# Designing a minibinder against a Nitrospirales response regulator

Target sequence: MNSNAENASESPSSGDSSDLPPPRILVVEDDAAAANVLSITLPKLGYVVAGTVSTGEAAIEHMKRERPDLAMMDIRLEGRMDGIKTAQIAQDQFDVPVVYMTAYTGTLAFQCVLGTDPRTQLSKPFTKRDIKAAIDLALSQAKLNNSNPPLAL

Starting binder sequence: SYREDVEREARETVERIVEEAERAAARGDLGELKEAIIAGPGAMVRLPDRFPTEGVPAELRREVEELYNERAIELAARLMAIKAEAKRRAQ

Structure prediction before any mutation:
């Protein structure tokens, strides 16, 4: 049996990056039109939409079945569980980083109290560039924080 | 009036949350303090649900939104002070 030697040396130069699967983003948003816009936008930015849910309870149920890489969280959700409590559960129990979405500028004041980075919070209205910057930063910070567990306080 | 009712409720909410955090800190219960700190911002985010905006003139809606923002900033500052004091005592 003879080998095909002509194909042995041809390879394009690949970058040094490892080809990890795209991050899977859970969208937690009770406004169906806003959720739909995000579902169209996130794939164009290189992310996968893991799901779209409208309540904190549904977000937690999703995370129990399949952990996303990040949750985009409307700070104000319908139902009994607000987005801040949902985010704390996501971070504490599932190690899911959160990017908050809010229309209320005053709620930005709580970032220092909750120990979050203001650069990973989206104030409505936000652009595609804003979304990508916030998600990429939150994912990067989550990787760094895995060696420094949160304080109890 | 509508604005006065919102103002009163927002101030009462701030004071209630601060009192809960202060009691937890005084007990030295850092778990209870963490829960009060999480619950406080949640209560402020949900406060507008109690004051529907149907039929409210746009100018008044903007005034009330600024009021919510001011009370959120005040609450955050007071919770940060309580958190910082609790950390100092844990040294």
């Amino acid at each position: 049996m003879n080998s095909n030697a002509e194909n042995a040396s041809e390879s394009p130069s690949s970058g040094d990056s490892s080809d990890l699967p795209p991050p899977r983003i859970l969208v937690v948003e009770d406004d169906a039109a806003a959720a739909n816009v995000l579902s169209i936008t996130l794939p164009k930015l290189g992310y996968v939409v893991a799901g779209t849910v409208s309540t904190g309870e549904a977000a937690i149920e999703h995370m129990k079945r399949e952990r996303p890489d990040l949750a985009m969280m409307d700070i104000r959700l319908e139902g009994r569980m607000d987005g801040i409590k949902t985010a704390q559960i996501a971070q504490d129990q599932f190690d899911v980083p959160v990017v908050y979405m809010t229309a209320y500028t005053g709620t930005l004041a709580f970032q220092c109290v909750l120990g979050t980075d203001p650069r990973t919070q989206l104030s409505k209205p936000f652009t595609k560039r804003d979304i990508k910057a916030a998600i990429d930063l939150a994912l990067s910070q989550a990787k760094l924080n895995n060696s420094n567990p949160p304080l109890a306080l | 009036s509508y604005r006065e009712d919102v103002e009163r409720e927002a101030r009462e909410t701030v004071e209630r949350i601060v009192e809960e955090a202060e009691r937890a800190a005084a007990r030295g219960d850092l778990g209870e303090l963490k829960e009060a700190i999480i619950a406080g911002p949640g209560a402020m985010v949900r406060l507008p649900d109690r004051f529907p905006t149907e039929g409210v003139p746009a100018e008044l809606r903007r005034e009330v939104e600024e009021l919510y923002n001011e009370r959120a900033i005040e609450l955050a500052a007071r919770l940060m002070a309580i958190k910082a004091e609790a950390k100092r005592r844990a040294q």

The target is a two-component system response regulator from Nitrospirales, or possibly one domain of it. The 91-residue binder meets it with helices 2 and 3. The site includes a loop around the target's Arg76, a helix bearing Lys85 and Asp92, and a largely nonpolar helix bearing Phe110 and Val113.

Every structure and binding effect here is a computer prediction, presumably a reasonable guess but never a measurement. Each round mutates the best design so far and is compared with it.

## Round 1: L33F/M44V

Q: What does L33F/M44V, in helix 2, do to the starting design?

A: It is expected to hurt badly and is dropped. The binder's Leu33 rests against the target's Leu153, and its Met44 against the target's Phe110. The variant cannot be placed reliably. Valine may be too short to reach Phe110, or phenylalanine too bulky at 33.

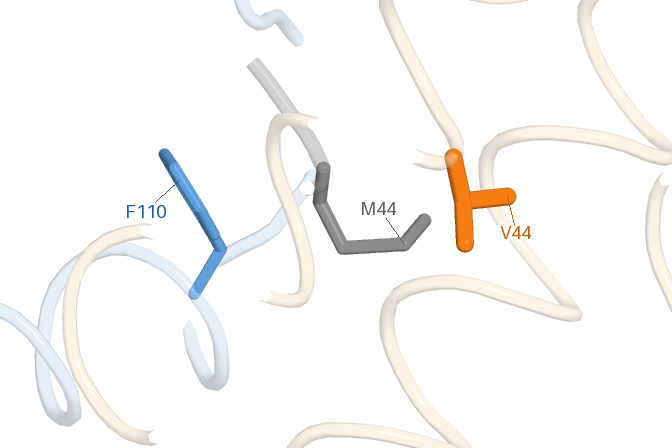
M44V beside the target's Phe110, with the old side chain gray, the new one orange and target residues blue. Each close-up shows one of several predicted models, with close polar atoms joined by dashes; the text counts only contacts that most of the models share.

## Round 2: R46L/N69D

Q: How does R46L/N69D fare?

A: The pair is computed to be strongly unfavorable and is discarded. The binder's Arg46 hydrogen-bonds to the backbone of the target's Gly79 and touches Asp82, while Asn69 bonds to the target's Thr105 and the Gly106 backbone. Neither new side chain normally donates hydrogen bonds, which may explain why no dependable binding arrangement emerges.

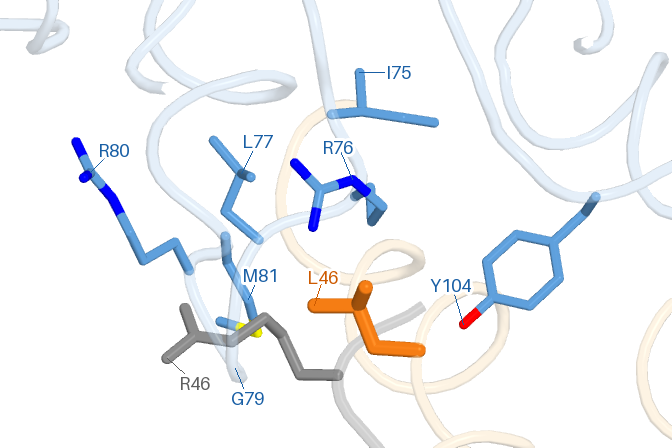
R46L near the target's Arg76, Leu77, Gly79 and Met81.

## Round 3: N69L/K83E

Q: What follows from N69L/K83E in helix 3?

A: These mutations are expected to hurt, so neither stays. Leucine cannot make Asn69's side-chain hydrogen bonds. The binder's Lys83 touches the target's Leu153 and bonds to the Val113 backbone, a role glutamate is poorly suited to fill. The variant's position is uncertain, and either change could be responsible.

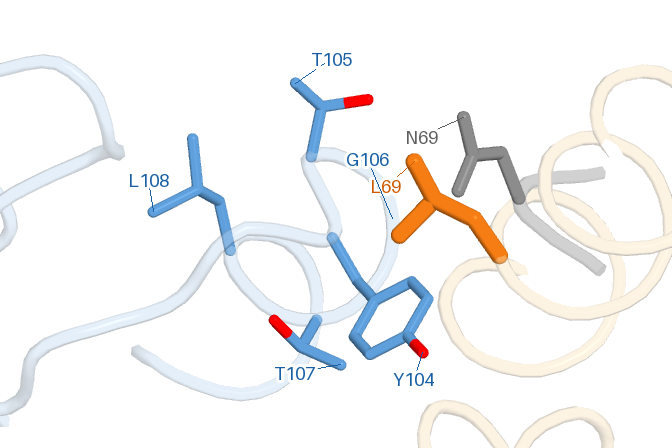
N69L, overlaid on the earlier design's pose, near the target's Tyr104, Thr105 and Gly106.

## Round 4: L79H

Q: What is the effect of L79H alone?

A: It is computed to be highly unfavorable and is rejected. The binder's Leu79, in helix 3, makes a hydrophobic contact with the target's Val113. With histidine there, no convincing complex is predicted. A polar ring is probably a poor partner for valine's hydrocarbon surface.

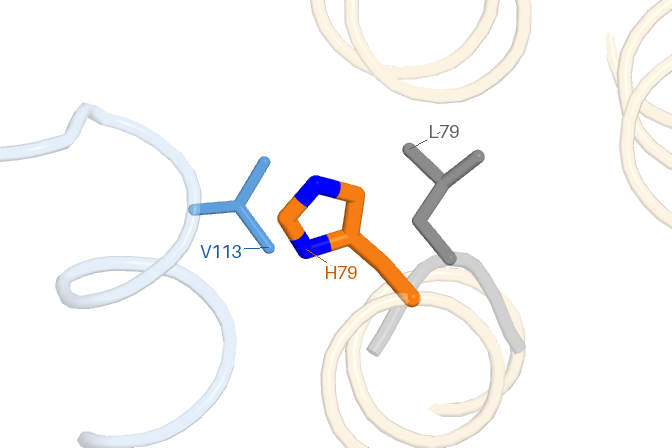
L79H next to the target's Val113.

## Round 5: I38F/L75F

Q: How does I38F/L75F, which puts a phenylalanine on each contacting helix, turn out?

A: It is expected to hurt and is set aside. The binder's Ile38 lies against the target's Lys85 and Gln88, and its Leu75 against Phe110. The variant has no trustworthy placement. Both positions stay hydrophobic, so ring size or shape may be the problem at one or both.

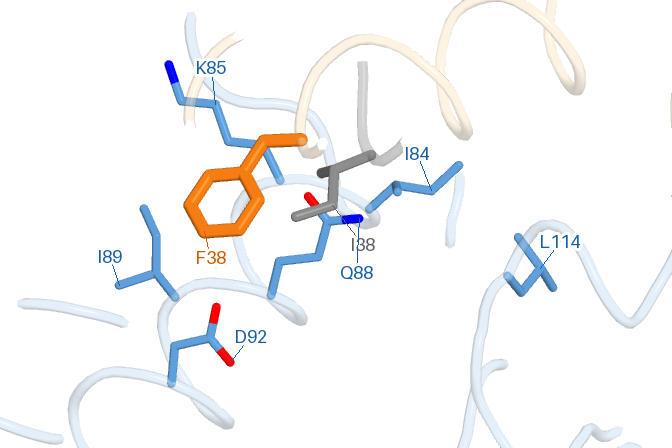
I38F among the target's Ile84, Lys85, Gln88 and Leu114.

## Round 6: S1G/M44F

Q: What does S1G/M44F do?

A: It is expected to help, and the variant becomes the best design so far. Binder position 1 makes no lasting target contact as either residue. Phe44 meets the target's Phe110, as methionine did. Nearby, the binder's Val45 gains contact with Phe110, Pro48 reaches the target's Tyr104, and Arg46 bonds to the target's Met81 backbone. A broad aromatic face against Phe110 is a plausible cause, consistent with valine being too small in round 1, but neither mutation is tested alone.

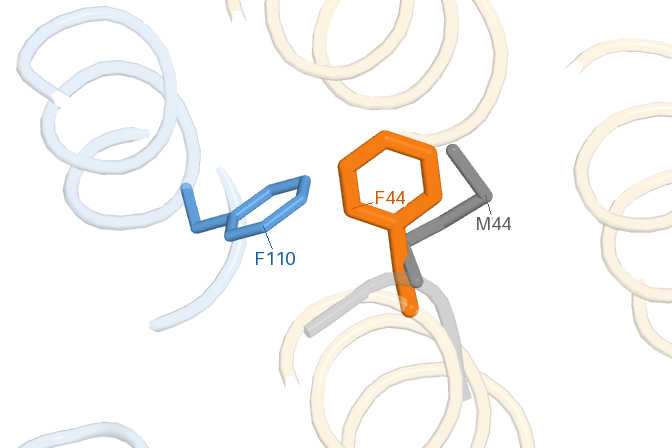
M44F beside the target's Phe110.

## Round 7: D49S

Q: What happens with D49S in helix 2?

A: The mutation is expected to hurt greatly and is not kept. The binder's Asp49 lies against the target's Arg76 and forms a salt bridge with it. Serine is shorter and uncharged, and the variant cannot be positioned with confidence. This suggests that the charge pair anchors the binder to the loop.

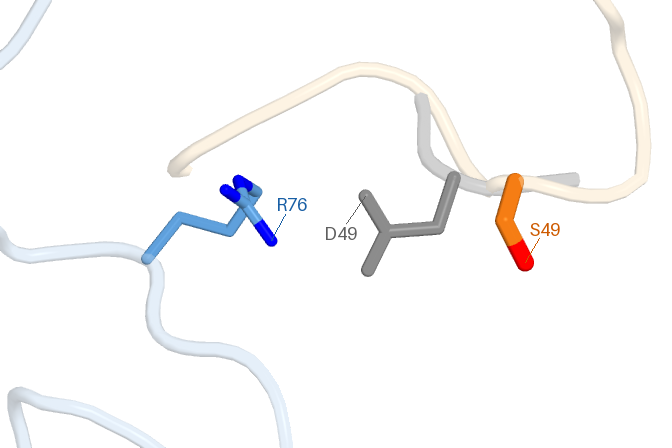
D49S, overlaid on the earlier design's pose, near the target's Arg76.

## Round 8: P41L

Q: How does P41L, also in helix 2, compare?

A: It is computed to be strongly favorable and joins the best design so far. The binder's Pro41 touches only the target's Phe110, whereas Leu41 also reaches Ile84 and Leu114. The longer side chain appears to fill a hydrophobic hollow between the target's helices. Replacing proline also restores a backbone NH, which may steady helix 2.

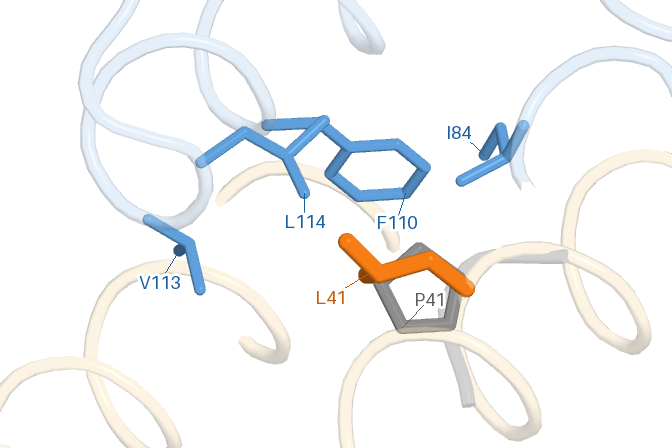
P41L among the target's Ile84, Phe110, Val113 and Leu114.

## Round 9: Y68D

Q: What comes of Y68D in helix 3?

A: A large unfavorable effect is computed, so tyrosine stays. The binder's Tyr68 leans on the target's Tyr104. Aspartate replaces that broad ring with a small charged group, and the predicted arrangement becomes unreliable. Ring-to-ring packing probably supports this edge of the interface.

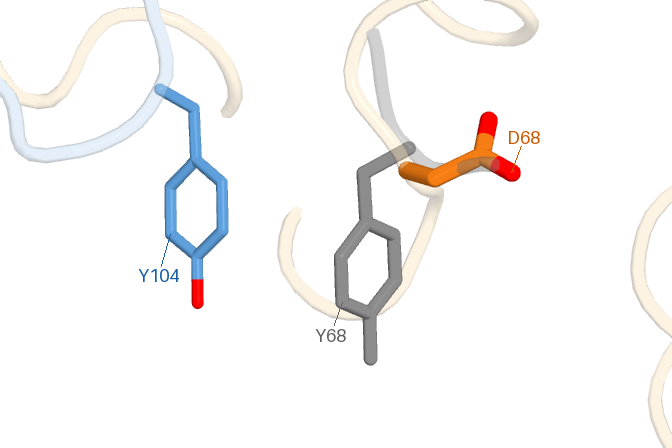
Y68D, overlaid on the earlier design's pose, near the target's Tyr104.

## Round 10: V64A/A81P

Q: What is the outcome of V64A/A81P in helix 3?

A: The pair is expected to help and is carried into the best design so far. Neither position touches the target consistently, before or after. Elsewhere, the binder's Tyr68 gains contact with the target's Thr107, and Asn69 gains contact with Tyr104 while losing a hydrogen bond to Thr105. The helix may shift subtly, but the contacts do not clearly explain the gain, and proline usually disrupts helices.

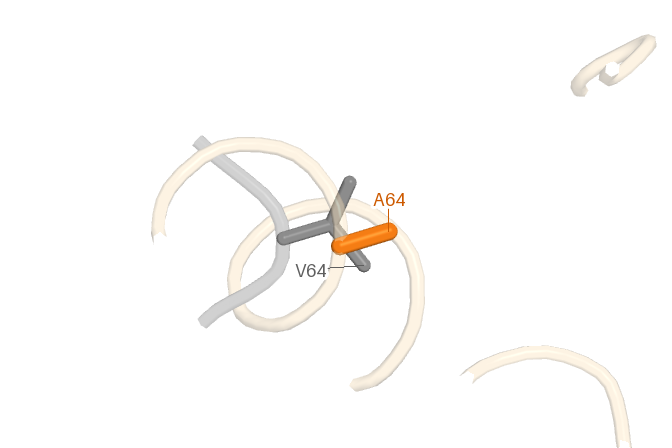
V64A, with no target residue close enough to be drawn.

## Round 11: A72L/A76G

Q: What does A72L/A76G, a turn apart in helix 3, do?

A: It is expected to hurt severely and is abandoned. The binder's Ala72 sits against the target's Gly106, Thr107 and Phe110, while Leu72 meets Tyr104, Ala109 and Phe110. The binder's Ala76 rests on the target's Ala109, but Gly76 only grazes Ala109 and Val113. The binder's Val45 and Asn69 gain contacts, yet Phe44 loses Phe110, and Pro48 and Glu65 lose Tyr104. Leucine may force the interface to shift, and glycine may loosen the helix.

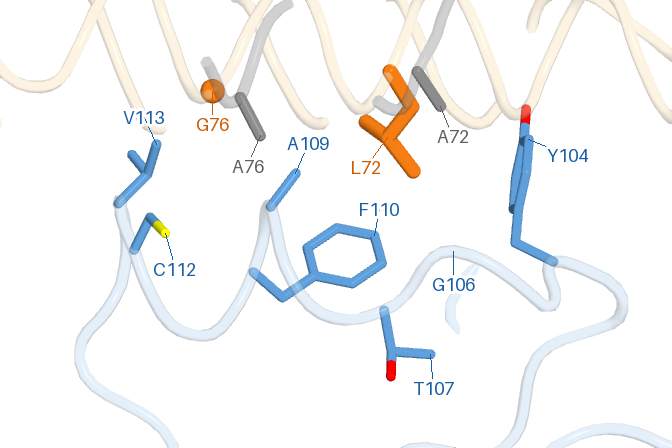
A72L/A76G facing the target's Tyr104, Gly106, Ala109 and Phe110.

## Round 12: K34W/N69Y

Q: How does K34W/N69Y perform?

A: This combination is computed to be unfavorable and is dropped. The binder's Lys34 forms a salt bridge with the target's Asp92, whereas Trp34 touches Leu114 instead. Tyr69 lies against the target's Thr105 and Gly106 without Asn69's hydrogen bonds to their backbone or its Tyr104 contact. The binder's Glu65 and Tyr68 also lose Tyr104, and Tyr68 loses Thr107. The new packing apparently fails to repay these losses.

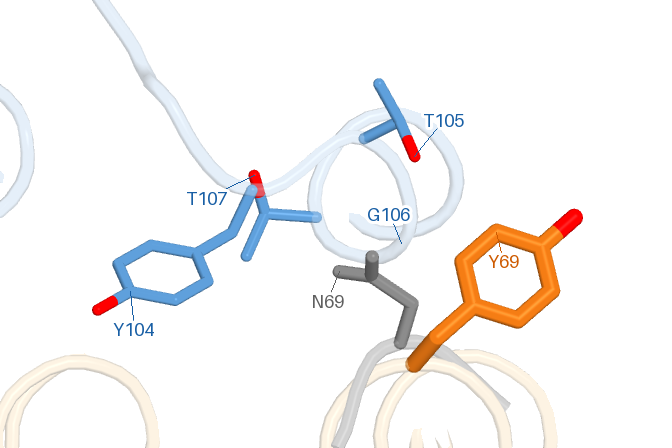
N69Y near the target's Tyr104, Thr105, Gly106 and Thr107.

## Round 13: L30Q/A72H

Q: What results from L30Q/A72H?

A: The mutations are expected to hurt, and both are discarded. Binder position 30, in helix 2, has no persistent target contact either way. His72 keeps alanine's partners and adds the target's Tyr104, while the binder's Val45 reaches the target's Ile84. However, the binder's Phe44 loses Phe110, Tyr68 loses Thr107 and Ile73 loses Gly106. As in round 11, bulk at 72 may displace its neighbors, though L30Q could contribute.

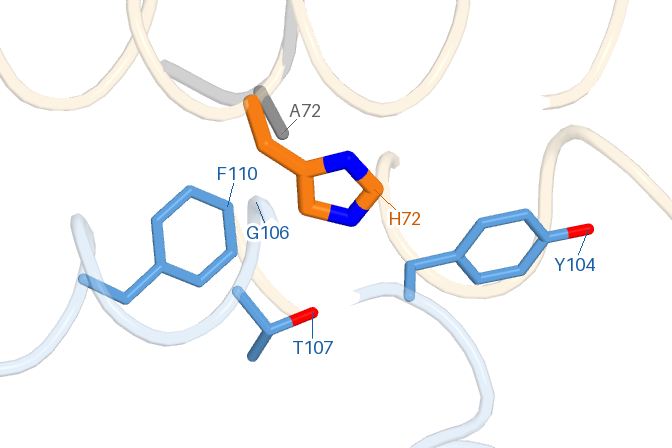
A72H among the target's Tyr104, Gly106, Thr107 and Phe110.

## Round 14: A76V

Q: What does A76V do on its own?

A: It is computed to be unfavorable, so alanine remains. The binder's Val76 extends alanine's contact with the target's Ala109 to Phe110 and Cys112. Meanwhile, the binder's Leu75 loses Phe110, and Leu79 and Met80 lose Val113. The branched side chain seems to act as a wedge, gaining contacts at its neighbors' expense.

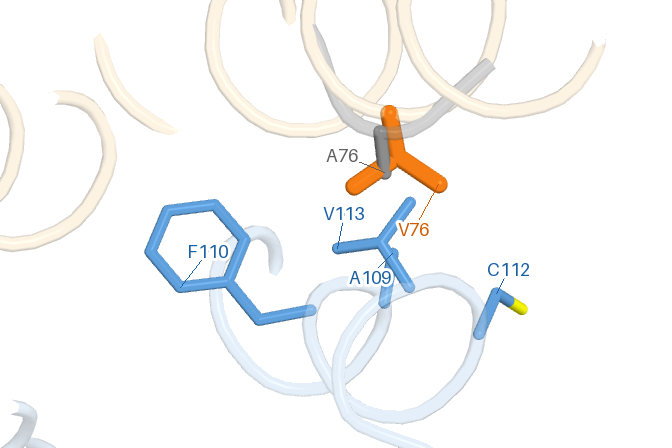
A76V against the target's Ala109, Phe110, Cys112 and Val113.

## Round 15: L41K/A72V

Q: How does L41K/A72V turn out?

A: It is expected to hurt a great deal and is rejected. Lysine brings a charge to where the binder's Leu41 meets the target's Ile84, Phe110 and Leu114. Valine adds bulk where Ala72 approaches the target's Gly106. No reliable complex is predicted, and either a buried charge or crowding could be the reason.

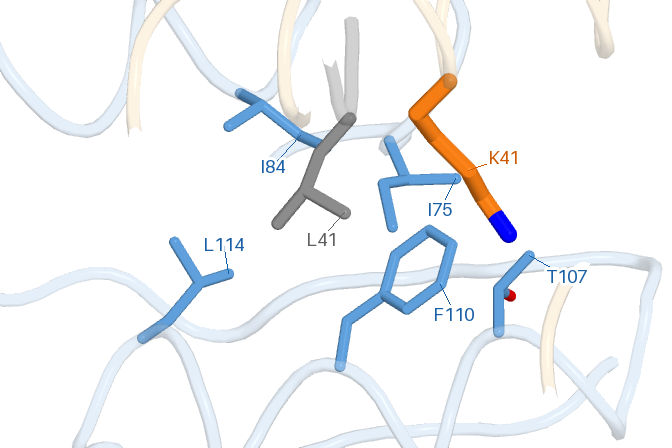
L41K, overlaid on the earlier design's pose, near the target's Ile84, Phe110 and Leu114.

## The final design

The best design overall comes from round 10 and carries S1G/P41L/M44F/V64A/A81P. It is computed to be much more favorable than the start, with a confidently predicted interface.

Final binder sequence: GYREDVEREARETVERIVEEAERAAARGDLGELKEAIIAGLGAFVRLPDRFPTEGVPAELRREAEELYNERAIELAARLMPIKAEAKRRAQ

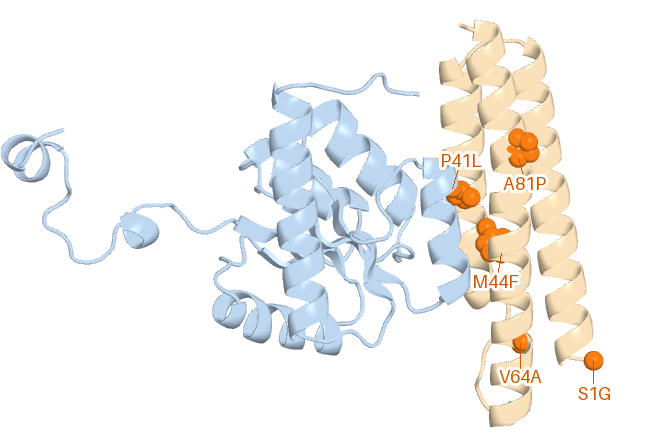
The whole final complex, with the target pale blue, the binder pale orange and side chains that differ from the start as orange spheres.

## What this target wants from a binder

The predictions favor hydrophobic cover around the target's Phe110 and Val113. The clearest gain comes from leucine at binder position 41, reaching the target's Ile84 and Leu114. The binder's Phe44, Val45 and Leu75 also surround Phe110, while Ile37, Leu79 and Met80 cover Val113. At the edge, the binder's Tyr68 supplies an aromatic partner for the target's Tyr104.

Around this core, the predictions favor matched polar groups, most clearly the binder's Asp49 opposite the target's Arg76. The binder's Lys34 and Glu35 pair with the target's Asp92 and Lys85, and its Arg46, Asn69 and Lys83 bond to target backbone. Glu35 is never varied and the other four change only in paired mutations, so their individual worth is less certain.

Where helix 3 passes the target's Gly106 and Ala109, alanine is favored at binder positions 72 and 76, although only 76 is tested alone. The predictions argue against adding bulk there, putting polar or charged side chains against the hydrophobic patch, and giving up salt bridges or backbone hydrogen bonds for extra packing.